The target is an XRE family transcriptional regulator from Euryarchaeota, possibly a single domain of it: MGLKSPCEEVALKVLPMIRGELARELVERGLSKKEVAEILGVTVAAISQYTKGKRGVLKDERIRENIKDLAEEIVSGKIKGDDLSRKICEICGMIRKNAEQS

The starting binder is a nanobody, numbered sequentially along its chain: QVQLQESGGGLVQPGGSLRLSCAASGLTFSSYFVSWYRQAPGKERELVATTLPNGDVTQYADSVKGRFTISRDNAKNTVSLQMNSLKPEDTAVYYCNLGRYRRGYYYPYWGQGTQVTVSS

Folding the sequences together gives this model.
Amino acid sequence: MGLKSPCEEVALKVLPMIRGELARELVERGLSKKEVAEILGVTVAAISQYTKGKRGVLKDERIRENIKDLAEEIVSGKIKGDDLSRKICEICGMIRKNAEQS
Amino acid sequence: QVQLQESGGGLVQPGGSLRLSCAASGLTFSSYFVSWYRQAPGKERELVATTLPNGDVTQYADSVKGRFTISRDNAKNTVSLQMNSLKPEDTAVYYCNLGRYRRGYYYPYWGQGTQVTVSS
């Protein structure tokens, strides 16, 4: 089916990249791969690939800093309810705006 | 069935100390983020301190840094909050919170709370 919202298209293309960078940040901050997989709704195998292989690497420093801030909020217990999903969507929006401007 | 029981609250003079404890049953404690929150009358509940499943401390509220220490014992399914140099502004109901993330959503369990009153 050919009709998707702009948000769905960005999520399909960039969400694995965001998940990958966020997973690396969470593991570095002391969460196990199993815990990260549960947080992000992916497999432990995917987490292992993110932390050892190249998948979803983001080059934009501003975007990477937002993901680091999100990781810090997660481990600090500051994320409530569905806030994580909304913040990831915000990061997707930043990536879409950057692509539209280039 | 999940149960959280806080204890250790009470009345204490300014400058004194209290140690709060929270015992958990009905769950695998080591799988959870564990936090202390507090709520003063007429105010919103605020985060005081958080630990990761592995025991690392990741957060203290600015107002309690250097005075409060969170710790957990995964073998005993307990978390503690050592509160030193207490001030009247620390007066609140203190809640233990256990939570875990699943697919971007945070699922909390809350205790009933224990009252801490700091007054001369």

All structures and effects on binding described here are computed predictions, not laboratory measurements.

Step 1. What does F29I+F33R+L52Y do to the binder?

Result: The variant is far inferior by the score. Binder F33 (CDR1) and L52 (CDR2) cover a hydrophobic patch around target L31 and V75, while F29 makes no lasting contact. No reliable binding mode is predicted afterwards, perhaps because charge or extra bulk suits the patch poorly.

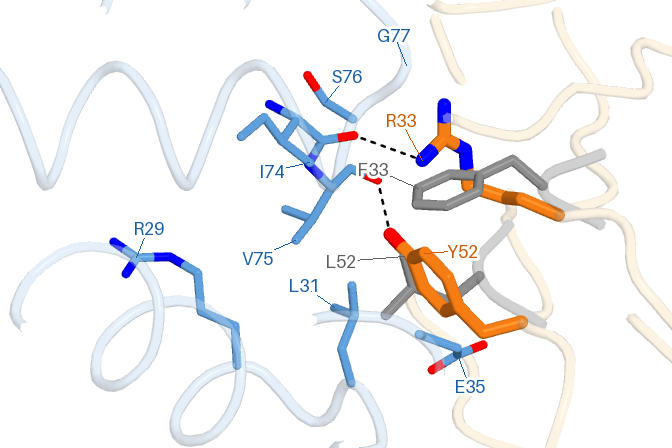
L52Y and F33R near target L31, I74 and V75, with old side chains gray, new ones orange and target residues blue. Each close-up shows one of several predicted models, with close polar atoms joined by dashes; the text follows the consensus of the predictions, so the two can differ.

Step 2. How does R100K+R103K+Y106F in CDR3 compare?

Result: The score is about level, so the starting design stays. K100 loses the salt bridge to target E38. K103 keeps a backbone hydrogen bond to E38 but trades the one to target I39 for contact with G41. Binder Y101 loses its bond to target I79, against which F106 now packs. Gains may offset losses.

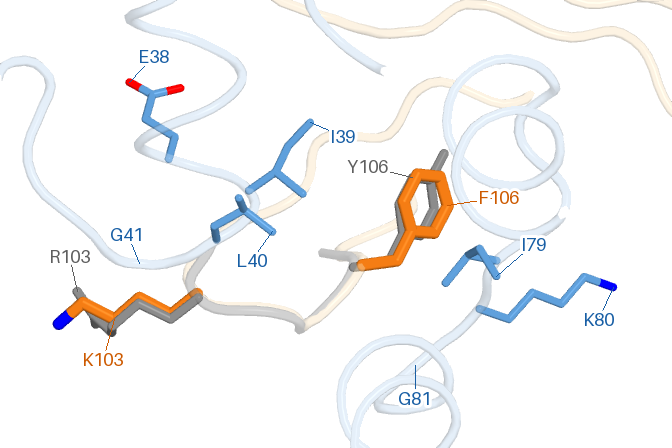
R103K and Y106F near target E38, I39, I79 and K80.

Step 3. What follows from R102L+R103Y+G104Y?

Result: Superior by the score, this becomes the running best. Glycine 104 offered only a backbone bond to target I39. Tyrosine keeps it, adds hydrogen bonds to target R19 and the L40 backbone, and packs against L40, L84 and I88. L102 only grazes target E38, and Y103 loses its bond to I39. The new ring at 104 is the likeliest source of the gain, though it is not tested alone.

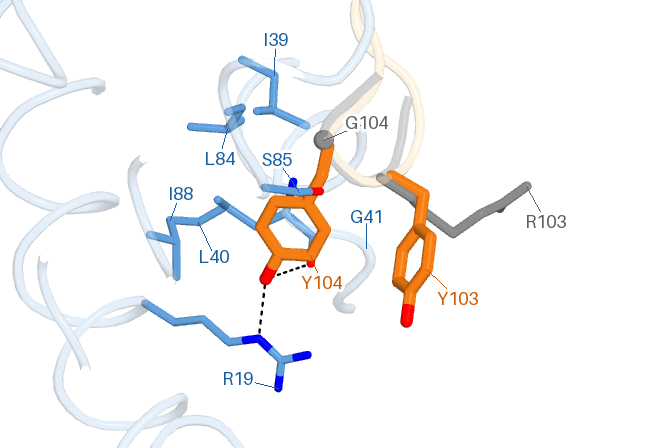
G104Y and R103Y near target R19, L40, L84 and I88.

Step 4. What happens with Y101M?

Result: By the score, it is far inferior. Binder Y101 rests against target I39, I74 and I79 and hydrogen-bonds to the I79 backbone. Methionine is hydrophobic but has neither ring nor hydroxyl, which may be why the model cannot place the variant with confidence.

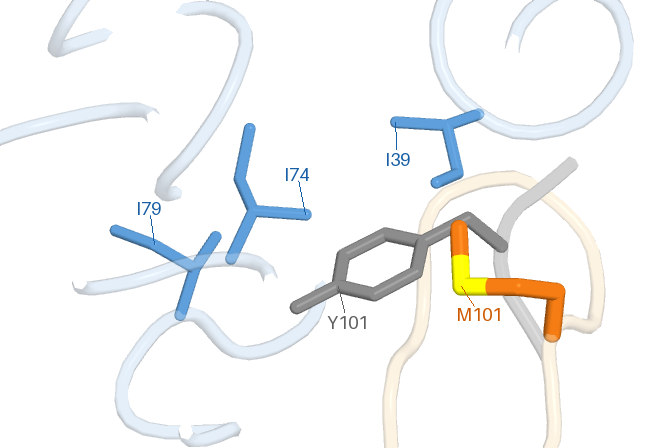
Y101M near target I39, I74 and I79.

Step 5. What about Y103R?

Result: The reversion is superior by the score and joins R102L+G104Y in the running best. Arginine gives up tyrosine's contact with target G41 and restores the backbone bond to I39 alongside that to E38. Framework Y37 also reaches target K80. The loop may sit better with a flexible, polar side chain here.

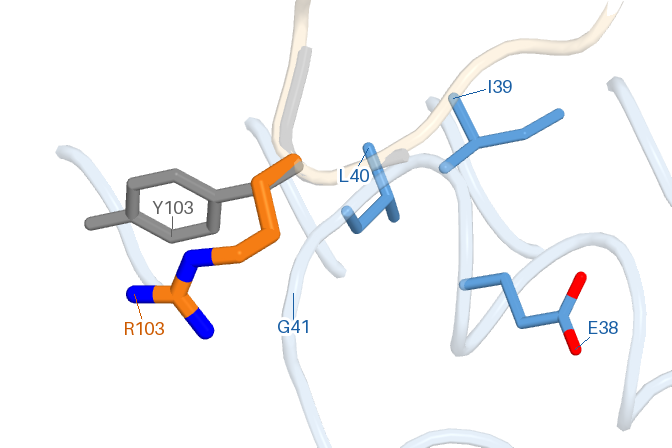
Y103R near target E38, I39 and G41.

Step 6. How does S30G+Y105T fare?

Result: The score hardly moves, and neither replacement is kept. Binder position 30 only brushes target E35 either way. T105 hydrogen-bonds to target D82 where tyrosine packed against it, and binder Y37 leaves target K80. A ring seems dispensable at 105.

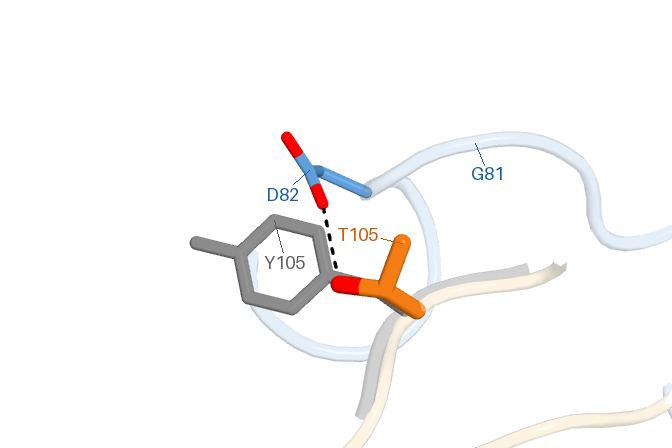
Y105T near target G81 and D82.

Step 7. What is the effect of Y104H+Y106T?

Result: The pair is far inferior by the score. Binder Y104 spans target R19 and the hydrophobic L40, L84 and I88, while Y106 lies on target K80 and G81. Smaller side chains probably cover these surfaces less well, and the predicted placement becomes uncertain.

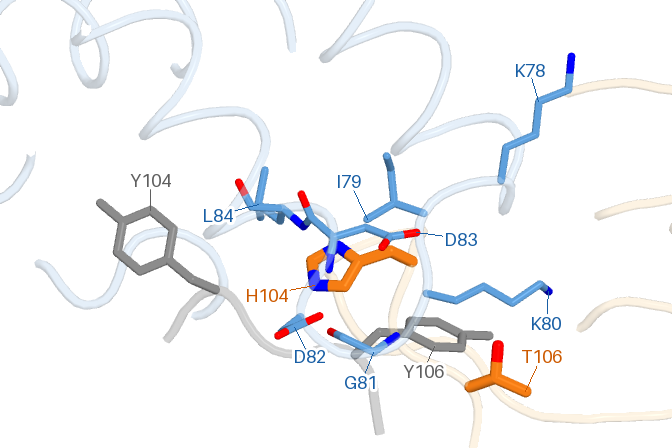
Y104H and Y106T, laid onto the earlier design's pose, near target K80, G81 and L84.

Step 8. Where does F33Y+L52V+Y106F lead?

Result: It leads to a design far inferior by the score, with no dependable docking. F106 was tolerated in step 2, so suspicion falls on the added hydroxyl at 33 or the shorter side chain at 52, both facing target L31 and V75.

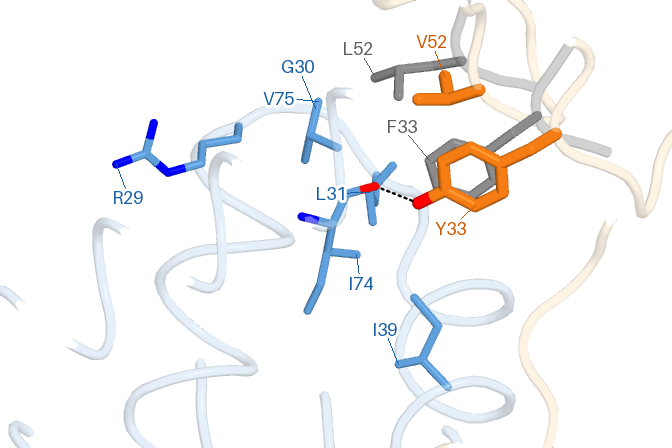
F33Y and L52V near target L31, I74 and V75.

Step 9. What comes of F33R+Y104G?

Result: This variant ranks as far inferior by the score, and its position on the target is unresolved. Glycine removes the ring from target L40, L84 and I88. The starting design docks with G104, however, so a charge at 33 facing hydrophobic target residues probably contributes.

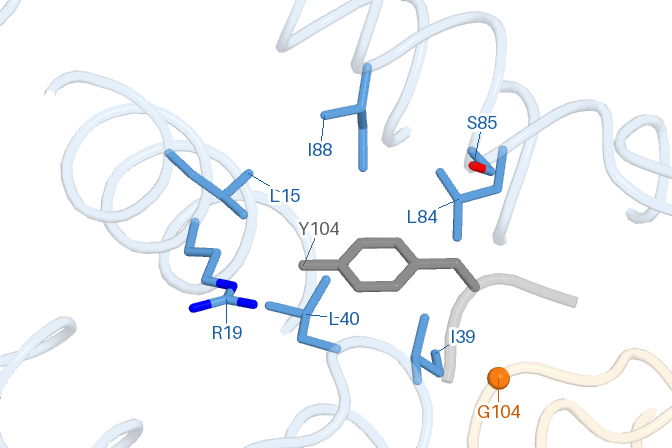
Y104G, laid onto the earlier design's pose, near target R19, L40, L84 and I88.

Step 10. What does R103F change?

Result: The score marks it as far inferior. Yet F103 keeps both backbone bonds to target E38 and I39 and adds packing on G41, so the contacts do not explain the drop. As in step 5, arginine outranks an aromatic residue here.

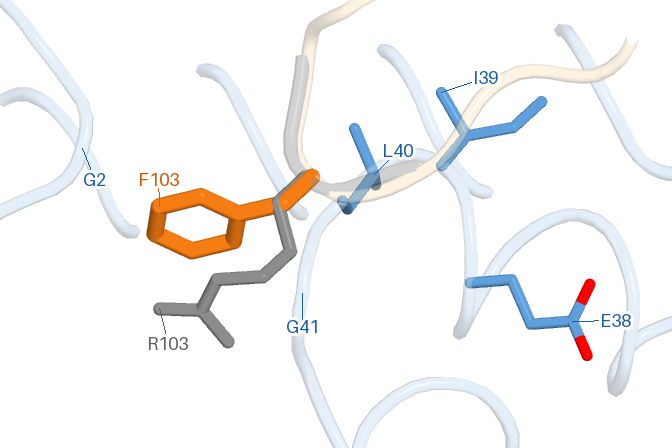
R103F near target E38, I39 and G41.

Step 11. How does P53N+Y101F+L102Y perform?

Result: It is far inferior by the score and yields no trustworthy complex. Binder P53 packed against target E35, and L102 against E38. F101 lacks the hydroxyl that probably bonds to the target I79 backbone, but any of the replacements could be responsible.

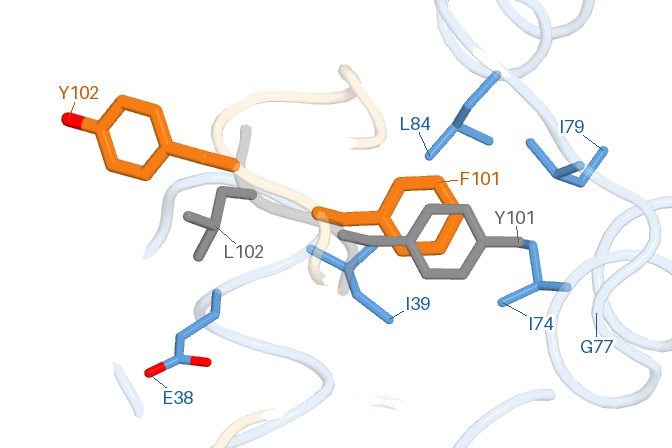
Y101F and L102Y near target E38, I39, I74 and I79.

Step 12. What happens with Y101W+Y104F?

Result: By the score, this one is inferior. Both rings still pack, and W101 even reaches target L84. However, the hydrogen bonds from 101 to target I79 and from 104 to target R19 and L40 disappear. Hydrophobic contact apparently does not make up for the tyrosine hydroxyls.

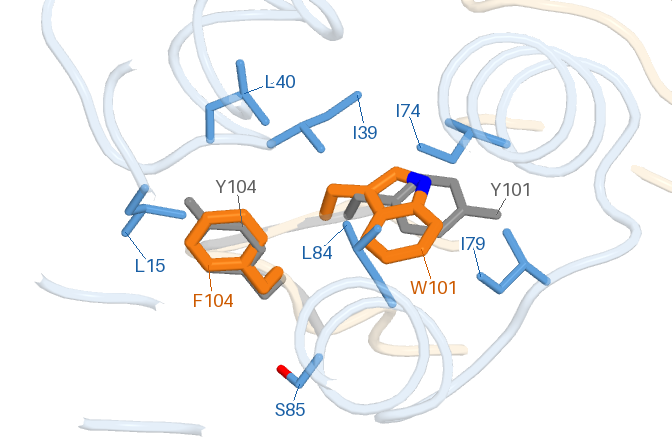
Y104F and Y101W near target I39, L40, I79 and L84.

Step 13. What about L52Y+L102R+Y104G?

Result: The combination proves far inferior by the score. The two reversions leave the starting design plus L52Y, and unlike the start it has no convincing predicted fit. Tyrosine may be too bulky for leucine's place against target G30, L31 and V75.

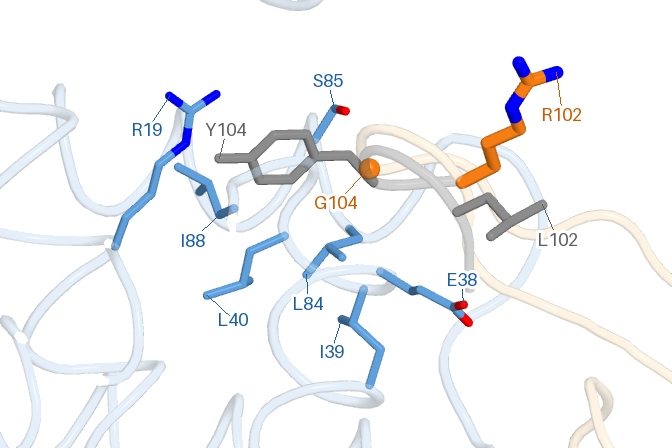
Y104G and L102R near target R19, E38, L40 and L84.

Step 14. How does R100G+L102E+Y105E compare?

Result: It comes out far inferior by the score, with no settled pose. Glycine cannot form R100's salt bridge to target E38, and the glutamates replace residues lying against target E38 and D82. Repulsion between like charges is a plausible cause.

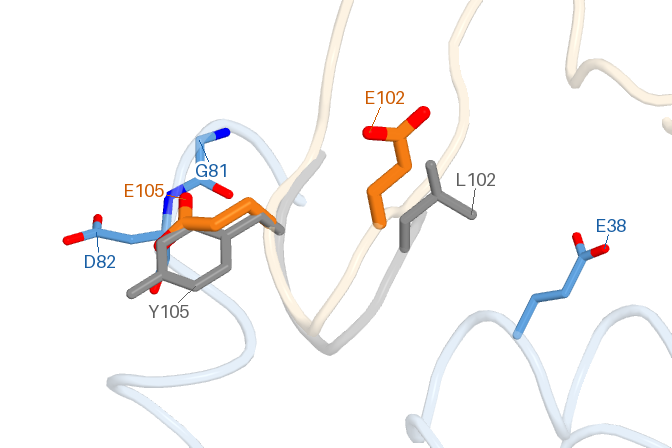
Y105E and L102E, laid onto the earlier design's pose, near target E38 and D82.

Step 15. What follows from L52P+N54I+Y106K?

Result: The design is far inferior by the score and cannot be placed reliably. Proline may distort CDR2, isoleucine lacks the amide with which N54 can bond to the target G30 backbone, and K106 brings a positive charge toward target K80. Their effects cannot be separated.

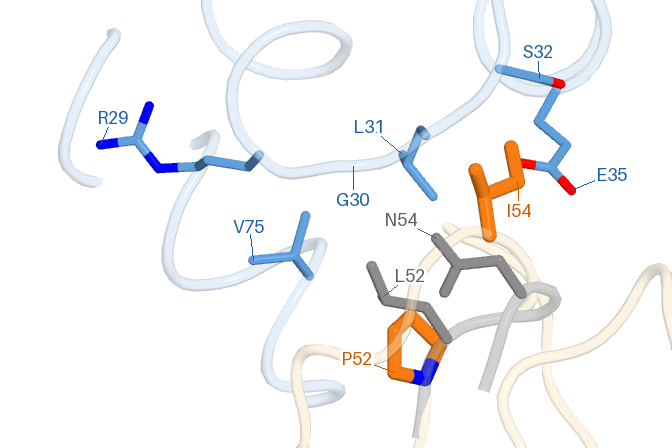
L52P and N54I, laid onto the earlier design's pose, near target G30, L31 and V75.

Step 16. What does F33L+Y105V do?

Result: The pair is superior by the score and enters the running best. L33 only skims target I74, V75 and G77, where phenylalanine packed on L31, I74 and V75. V105 still touches target D82. Binder L47 and Q59 gain contact with target K78, and Y101 bonds to the target I74 backbone, while packing on K80 by Y37 and on S85 by Y104 is lost. Smaller side chains may let the binder settle differently, but neither earns the credit alone.

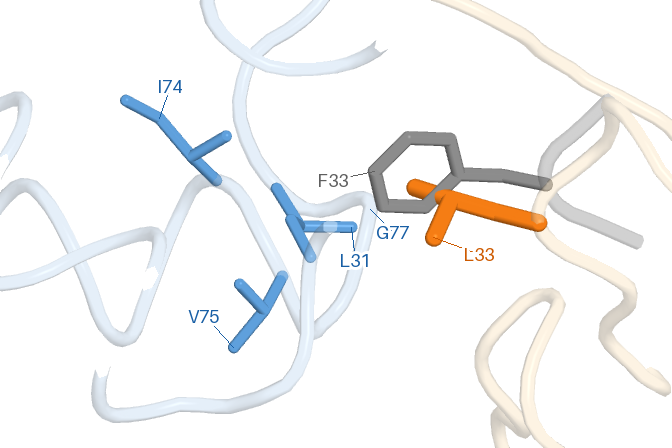
F33L near target L31, I74, V75 and G77.

Step 17. How does R100I+L102K+Y104R fare?

Result: Far inferior by the score, it has no clear docking position. Isoleucine cannot pair with target E38, and R104 puts a positive charge by target R19 and the hydrophobic L40, L84 and I88. Either could outweigh any attraction between K102 and E38.

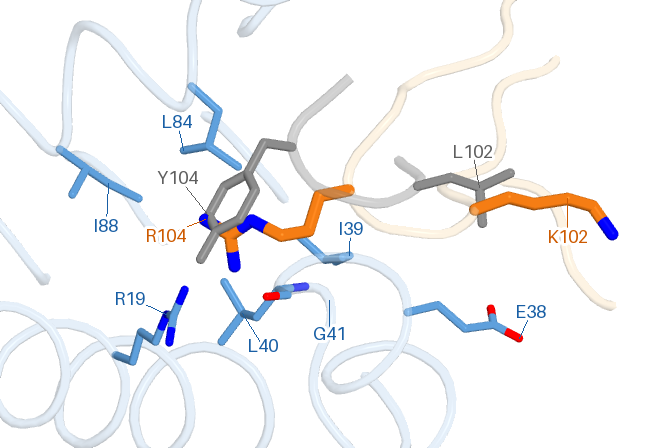
Y104R and L102K, laid onto the earlier design's pose, near target R19, E38 and L40.

Step 18. What is the effect of L33F+Y101Q?

Result: The variant is far inferior by the score, and its pose is uncertain. Earlier designs dock with F33, which points to Q101: glutamine can hydrogen-bond but has no ring to lay against target I39, I74 and I79.

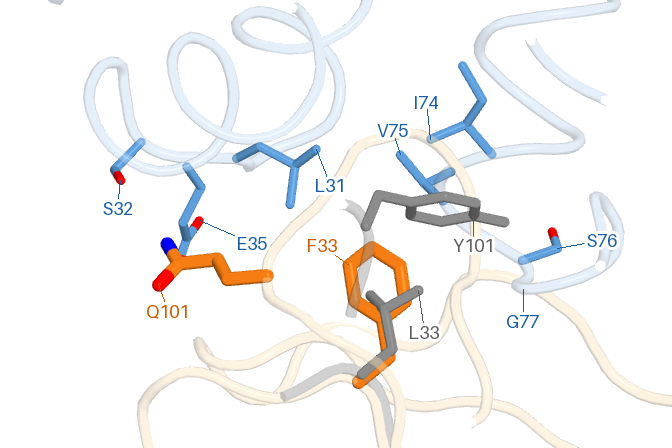
Y101Q and L33F, laid onto the earlier design's pose, near target L31, I74 and V75.

The best design overall carries F33L+R102L+G104Y+Y105V, has a confidently predicted interface and is far superior to the start by the score: QVQLQESGGGLVQPGGSLRLSCAASGLTFSSYLVSWYRQAPGKERELVATTLPNGDVTQYADSVKGRFTISRDNAKNTVSLQMNSLKPEDTAVYYCNLGRYLRYVYYPYWGQGTQVTVSS

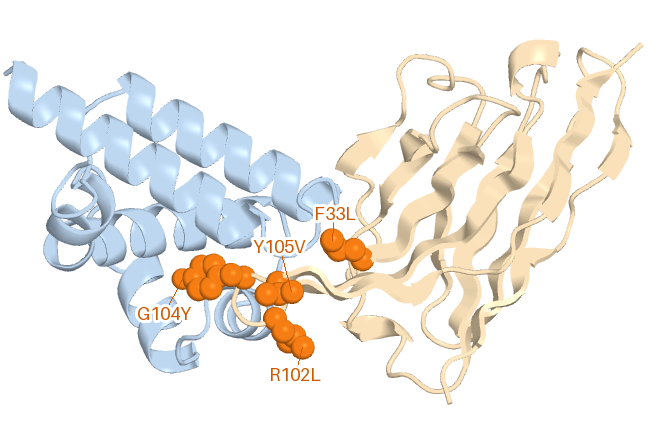
The final complex, with the target pale blue, the binder pale orange and side chains that differ from the start as orange spheres.

The predictions favor two CDR3 tyrosines that combine packing with hydrogen bonds: Y101 against target I39, I74 and I79, and Y104 against target L40, L84 and I88, reaching R19. Around them, the best design has R100 paired with target E38, R103 bonded to the target backbone, and an aromatic residue at 106 on target K80. In CDR2, L52 covers target L31 and V75, while T50, N54 and T58 bond to the target backbone. Modest hydrophobic side chains are favored at 33, 102 and 105, though only tested in combinations.

The predictions argue against replacing Y101 or Y104, or putting a ring at 52 or 103. Less certainly, they disfavor arginine at 33 and acidic residues facing target E38 and D82.